# Substitutions in a nanobody against an MmcQ/YjbR family protein

The target is an MmcQ/YjbR family DNA-binding protein from the Terrabacteria group.

Target sequence: MSPSDRPSSPAVWARLRAICEALPGTTHKISHGELAWSVGEGRKARQFATTWDHHHDDRNGVLFAAPPGAQEQLVAGTPDHYFRPPYYGVRGWVGMYLDVADVDWDVVELHLGDAHQHTRG

Starting nanobody, numbered sequentially along the chain: QVQLQESGGGLVQPGGSLRLSCAASGFDLSKALMRWYRQAPGEEREFVAFIFSIGGRINYADSVKGRFTISRDNGKNTLYLQMNSLKPEDTAVYFCVAYTIYGRRSWGQGTQVTVSS

Predicted starting complex, target first:
């Protein structure tokens, strides 16, 4: 069992769950050791966020769907906090580090709310 | 681009009321994190209130809870701060601030509120 299959900061993951699961119609599952959130159920579920727990690096964060242009601007403007994730990144998703000092949880909630709304259509 | 313009400041007696407005352009206010800050002479900017884009959750600094109300009118792309029971300690320049999903943070130029007897 790799470290990426376990929460590295229970408080951080609990706070992410609270934000995502308060959004209407959200479901969740474990996928490849990461917690993933989707709008809808079953085969029609559309993923909007997933945890980033020690994937290919020692960093912790969250990945989320984003509209065109957001990935480029966030990563270029604030590379210490945002990154382009592998695979998800080709679809315009953004990674946000949560292992930094003074995480602005209002900003995290902004991104997750937008990802949910964007994915819902 | 992103622009914020505050208005509604002025001189008011203790116990009085003012309503501040922040007109936004260049982005959809309903999809941004909107906050009010204030700055008294010789002091650092301090948080006053914010409103989330989704779900409408609101939070206030302890010093203004029960006296100030943040709200928005998405049709007018405008943020408001209703300030009641004003005290001399509320004297400051008030700024609205937007943070968008693109990472931009924009400040308005501020509006002066003066509470004096």
């Amino acid at each position: 069992m790799s470290p990426s299959d376990r929460p590295s900061s229970p408080a951080v993951w609990a706070r992410l769950r609270a934000i995502c699961e308060a959004l209407p119609g959200t479901t969740h599952k474990i996928s490849h050791g990461e917690l993933a959130w989707s709008v809808g159920e079953g085969r029609k579920a559309r993923q909007f966020a997933t945890t980033w727990d020690h994937h290919h690096d020692d960093r912790n964060g969250v990945l989320f769907a984003a509209p065109p242009g957001a990935q480029e601007q966030l990563v270029a403007g604030t590379p210490d906090h945002y990154f382009r994730p592998p695979y998800y990144g080709v679809r315009g998703w953004v990674g946000m580090y949560l292992d930094v000092a003074d995480v602005d949880w209002d900003v995290v909630e902004l991104h997750l709310g937008d990802a949910h709304q964007h994915t819902r259509g | 681009q992103v622009q914020l313009q505050e208005s509604g400041g002025g001189l008011v007696q203790p116990g009085g009321s003012l309503r501040l407005s922040c007109a936004a352009s260049g982005f959809d206010l309903s999809k941004a994190l909107m906050r009010w800050y204030r700055q008294a002479p010789g002091e650092e900017r301090e948080f006053v209130a914010f409103i989330f884009s989704i779900g409408g959750r609101i939070n206030y600094a302890d010093s203004v809870k029960g006296r100030f109300t943040i709200s928005r009118d998405n049709g007018k792309n405008t943020l408001y701060l209703q300030m009641n029971s004003l005290k001399p300690e509320d004297t400051a320049v008030y700024f609205c601030v937007a943070y968008t999903i693109y990472g931009r943070r924009s400040w308005g130029q501020g509006t002066q509120v003066t509470v004096s007897s």

All structures and changes in binding described here come from prediction rather than measurement.

## The CDR2 and CDR3 contacts

Round 1 substitutes I to T at position 54, in CDR2. As far as predicted binding goes, this is strongly detrimental relative to the template, the best design so far and here the starting nanobody. I54 rests against target G113, whereas the threonine variant cannot be placed reliably on the target. Glycine leaves an open patch on a helix, which a smaller, more polar side chain probably covers poorly.

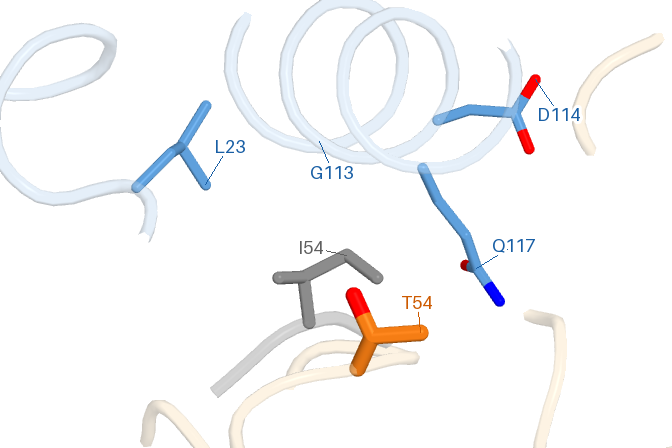
I to T at binder position 54 near target G113, D114 and Q117, with the old side chain gray, the new one orange and target residues blue. Throughout, dashed lines are the polar contacts of just the one model drawn; the discussion ignores those that don't recur across predictions.

In round 2, the predicted effect of Y to F at position 102, in CDR3, is favorable, and the variant becomes the template. The ring keeps its contacts with target G69, A70 and Q73 and adds P67, although binder Y99 loses contact with target L110. This largely nonpolar junction of loop and helix may suit a ring with no hydroxyl to accommodate.

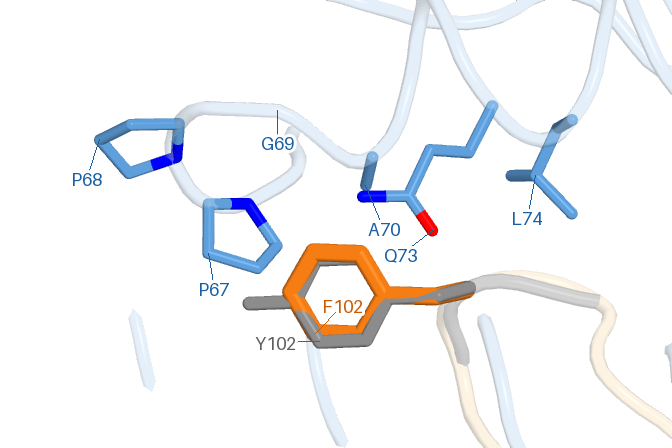
Y to F at binder position 102, beside target P67, G69, A70 and Q73.

Round 3 tests F to A at position 52, in CDR2, which is predicted to outperform the template and is carried forward. In the template, F52 lies against target E109 and L110. Alanine makes no lasting contact, but binder L33 now reaches target V107. One inference is that the ring crowds the interface and its removal lets neighboring residues settle against the helix.

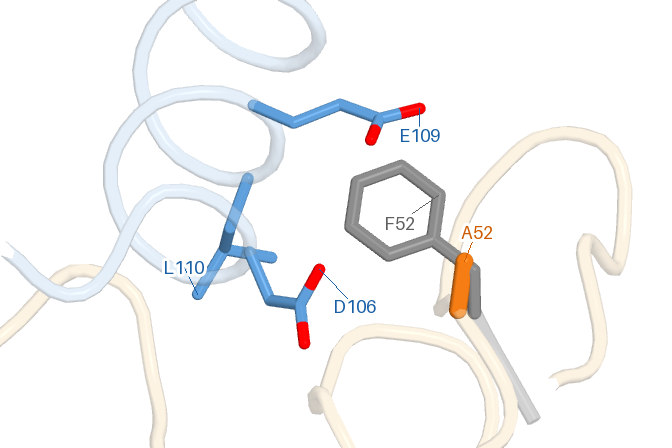
F to A at binder position 52, with target D106, E109 and L110.

## Along the target helix from D106 to Q117

In round 4, the binder is altered by T to E at position 100, in CDR3. Its predicted grip loosens greatly, and the template stands. Both side chains only graze target L110, and binder F102 regains a contact with target P67 that comes and goes between models. These contacts do not explain the loss, though threonine may help shape the loop.

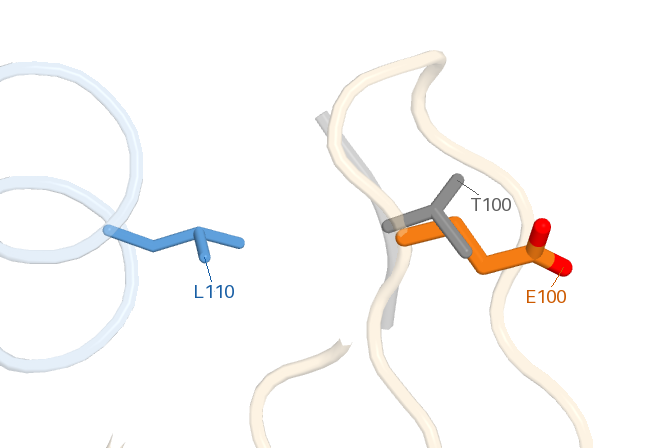
T to E at binder position 100, near target L110.

For modelled binding, round 5's substitution of L to F at position 33, in CDR1, is highly detrimental. L33 sits against target D106 and V107, but with phenylalanine no dependable binding arrangement emerges. The space against the helix seems too confined for a rigid ring, and leucine stays.

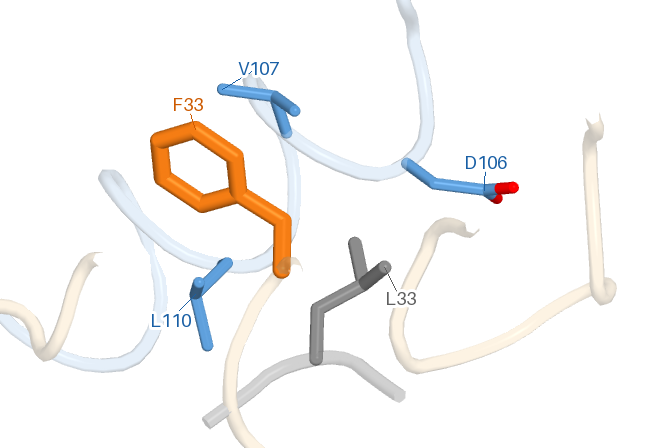
L to F at binder position 33, facing target D106, V107 and L110.

Round 6 introduces K to I at position 31, also in CDR1. Its computed effect on binding is detrimental, so it is dropped. Either residue merely brushes target L110, leaving the result unexplained by contacts. An exposed lysine may simply suit the surroundings of an acidic helix better than a hydrophobic group does.

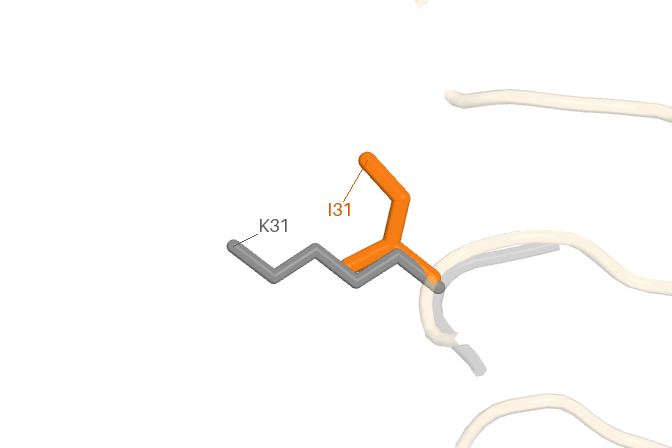
K to I at binder position 31, with no target residue close enough to be drawn.

In round 7, T to M at position 100 is predicted to underperform the template by a wide margin. As with glutamate, the contact with target L110 stays marginal and binder F102 picks up target P67. Since methionine is neutral, charge cannot account for both losses. Both replacements are longer and lack threonine's β-branch and hydroxyl, which suggests that the threonine retained here supports the conformation of CDR3.

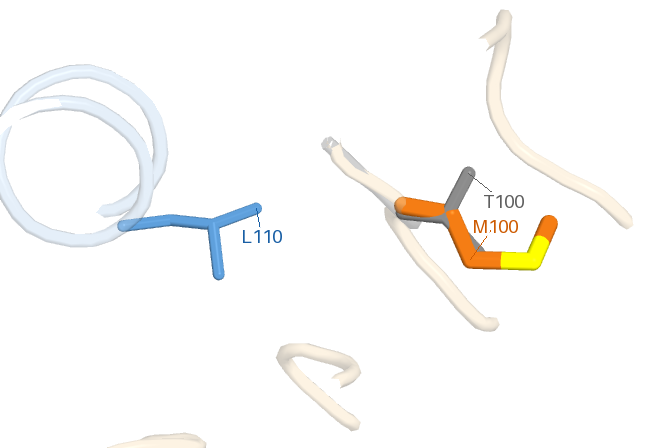
T to M at binder position 100, near target L110.

Round 8 alters the binder by I to F at position 54. Its predicted hold tightens, and this variant becomes the template. Where isoleucine contacts only target G113, phenylalanine extends across G113, D114 and Q117. Together with the threonine result, this suggests that the opening above the glycine favors a broad hydrophobic face.

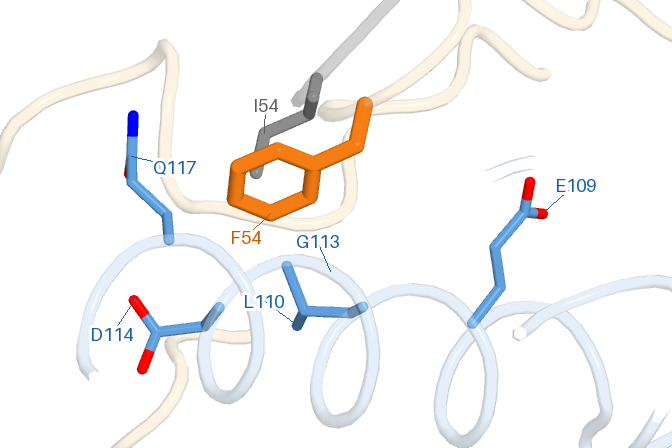
I to F at binder position 54, with target E109, L110, G113, D114 and Q117.

In round 9, L to Y at position 33 is severely detrimental to predicted binding and is set aside. In place of leucine's defined contacts with target D106 and V107, the model again finds no trustworthy placement. The two aromatic residues fare alike despite their different polarity, which points to ring size or shape as the likely obstacle.

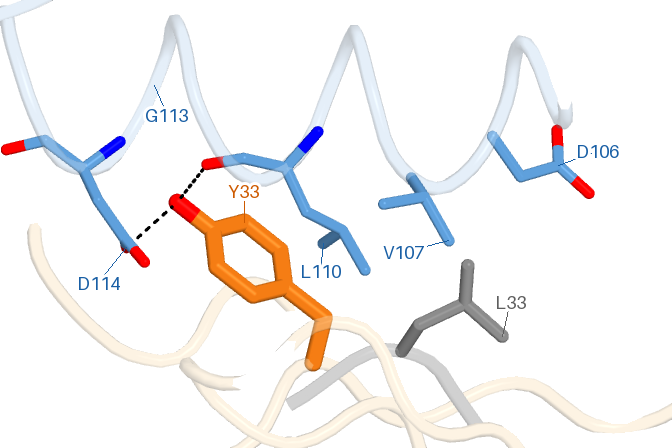
L to Y at binder position 33, with target D106, V107, L110, G113 and D114.

## The acidic and nonpolar patches of the helix

In round 10, the modelled effect of R to K at position 57, in CDR2, is detrimental, and arginine is retained. In the template, R57 forms salt bridges with target D106 and E109, and lysine forms both as well. The contacts therefore do not distinguish them, but arginine's broad guanidinium group may span two carboxylates better than a single amine can.

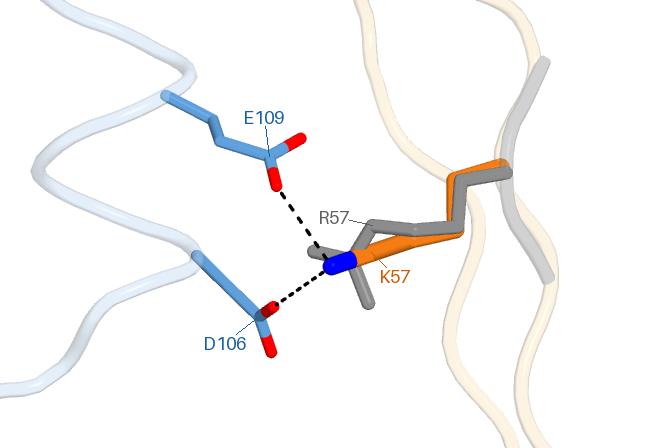
R to K at binder position 57, opposite target D106 and E109.

Round 11 tests I to L at position 101, in CDR3, which roughly matches the template in predicted binding and is not adopted. Both isomers contact target P67, L110 and D114, and binder F54 gains a contact with target L110 to no evident benefit. The site appears to accept either branching pattern in an aliphatic side chain of this size.

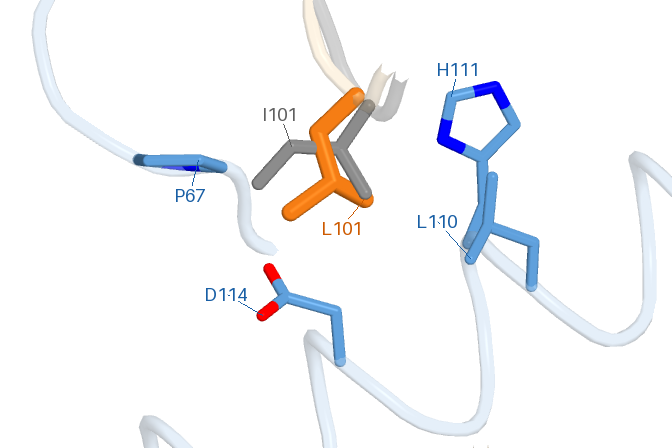
I to L at binder position 101, among target P67, L110, H111 and D114.

In round 12, the binder is altered by F to L at position 50, in CDR2. Its expected grip is about as it was, and the template is unchanged. The ring lies against target D106, which leucine scarcely reaches. This contact between a nonpolar group and an acidic residue apparently contributes little.

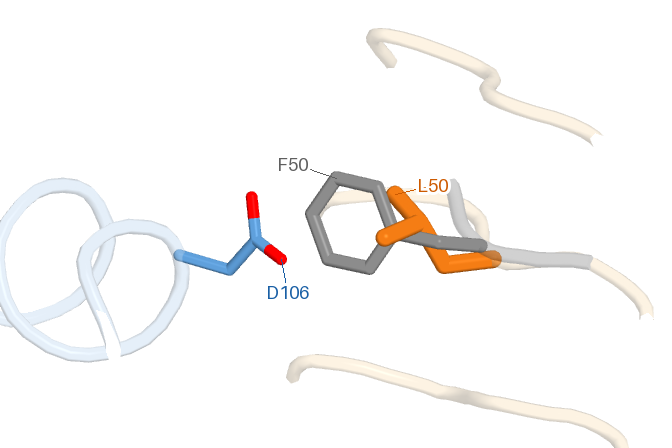
F to L at binder position 50, beside target D106.

As far as computed binding goes, R to H at position 57 in round 13 is very detrimental, and it too is dropped. The salt bridges to target D106 and E109 both disappear, leaving only a glancing contact with E109. Histidine is shorter and mostly uncharged at neutral pH. With lysine costing less, the series suggests a need for reach and positive charge, best met by arginine.

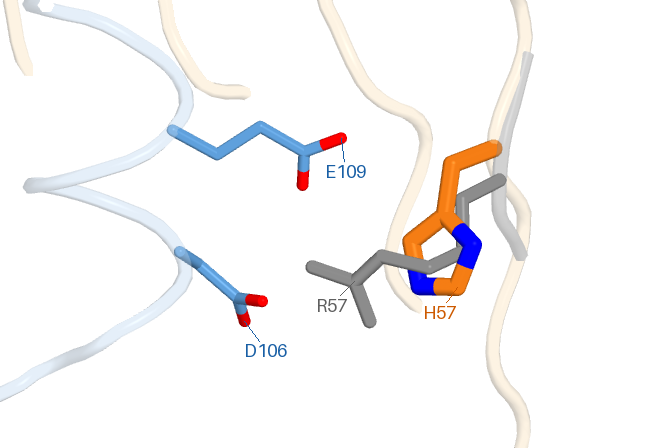
R to H at binder position 57, opposite target D106 and E109.

## CDR3 and the target surface from P67 to L74

In round 14, the predicted effect of F to I at position 102 is unfavorable, so phenylalanine remains. Isoleucine keeps target A70 and Q73 but loses G69, while binder F54 gains target L110. A compact, branched side chain probably covers this glycine less well than a flat ring.

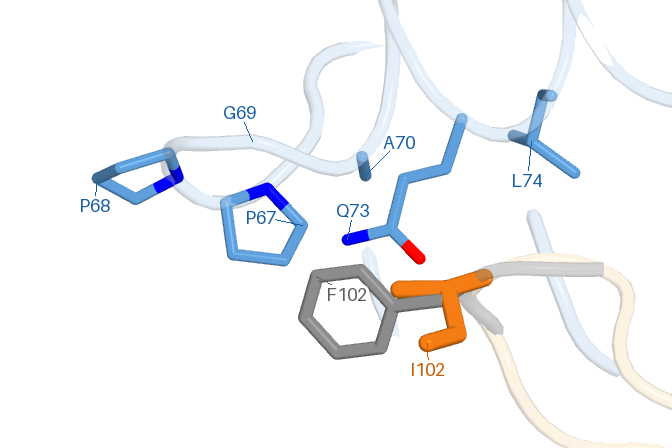
F to I at binder position 102, beside target G69, A70 and Q73.

Round 15 tests F to W at position 102, which is predicted to underperform the template and is not kept. Tryptophan adds target P67 and P68 to the contacts with G69, A70 and Q73, and binder F54 again reaches target L110. However, binder Y99 loses its hydrogen bond to target Y82. The larger ring may shift CDR3 at a cost that the extra contacts do not repay.

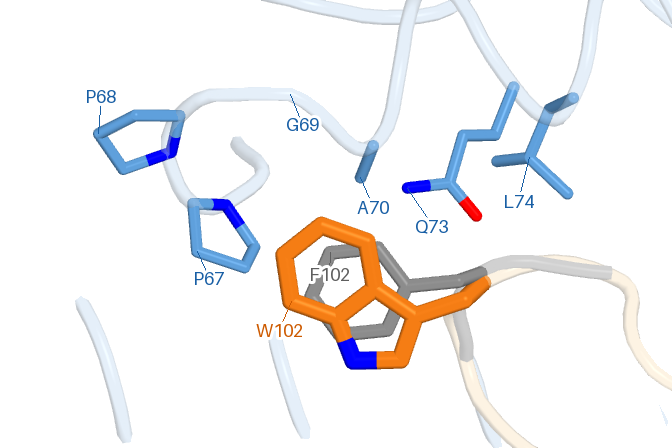
F to W at binder position 102, beside target P67, P68, G69, A70 and Q73.

Round 16 alters the binder by G to L at position 103, in CDR3. Its modelled hold weakens, and glycine is retained. Glycine just skims target L74, and leucine makes only faint contact with Q73 and L74. Binder R104 newly meets target T78 and H81, but the hydrogen bond from binder Y99 to target Y82 is again lost. Glycine may allow a backbone turn that keeps this bond aligned.

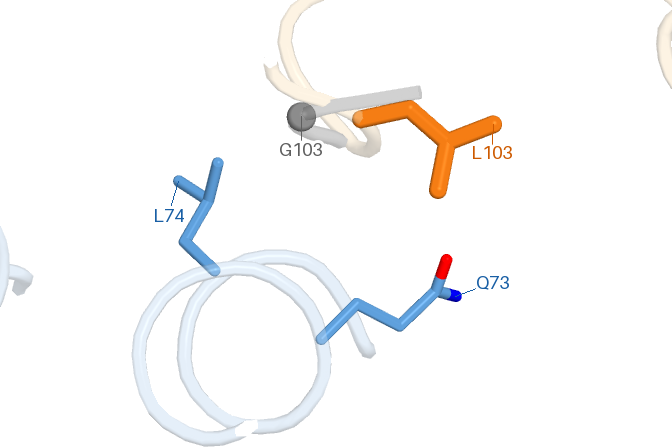
G to L at binder position 103, near target Q73 and L74.

## The resulting interface

The best design is the template established in round 8, which carries Y to F at position 102, F to A at position 52 and I to F at position 54. It is predicted to bind far better than the starting nanobody, and its interface is modelled with confidence.

Final sequence: QVQLQESGGGLVQPGGSLRLSCAASGFDLSKALMRWYRQAPGEEREFVAFIASFGGRINYADSVKGRFTISRDNGKNTLYLQMNSLKPEDTAVYFCVAYTIFGRRSWGQGTQVTVSS

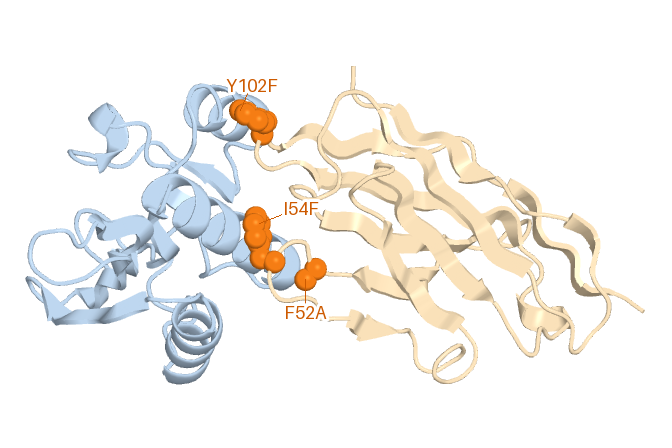
The whole final complex, with the target pale blue, the binder pale orange and the side chains that differ from the start as orange spheres.

The predictions favor a binder that meets the target's acidic patch with positive charge and covers its two interface glycines with flat, nonpolar rings. Binder R57 pairs with target D106 and E109, and binder R35, which is never varied, pairs with target D104 and D106. Phenylalanine is the best residue tried both at binder position 54, over target G113, D114 and Q117, and at position 102, over target G69, A70 and Q73.

Elsewhere, the predictions favor modest side chains in the binder: leucine at 33 against target D106 and V107, alanine at 52, and isoleucine or leucine at 101 against target P67, L110 and D114. Position 50 accepts phenylalanine or leucine. Binder Y99 is also never varied, but its hydrogen bond to target Y82 appears worth preserving, since both variants that lose it fare worse.

The choices to avoid in the binder, on these predictions, are aromatic rings at 33, phenylalanine at 52, threonine at 54, lysine or histidine at 57, and tyrosine, isoleucine or tryptophan at 102. Binder K31, T100 and G103 hardly meet the target, yet every replacement tried is predicted to weaken binding, so a residue with few contacts should not be assumed free to change.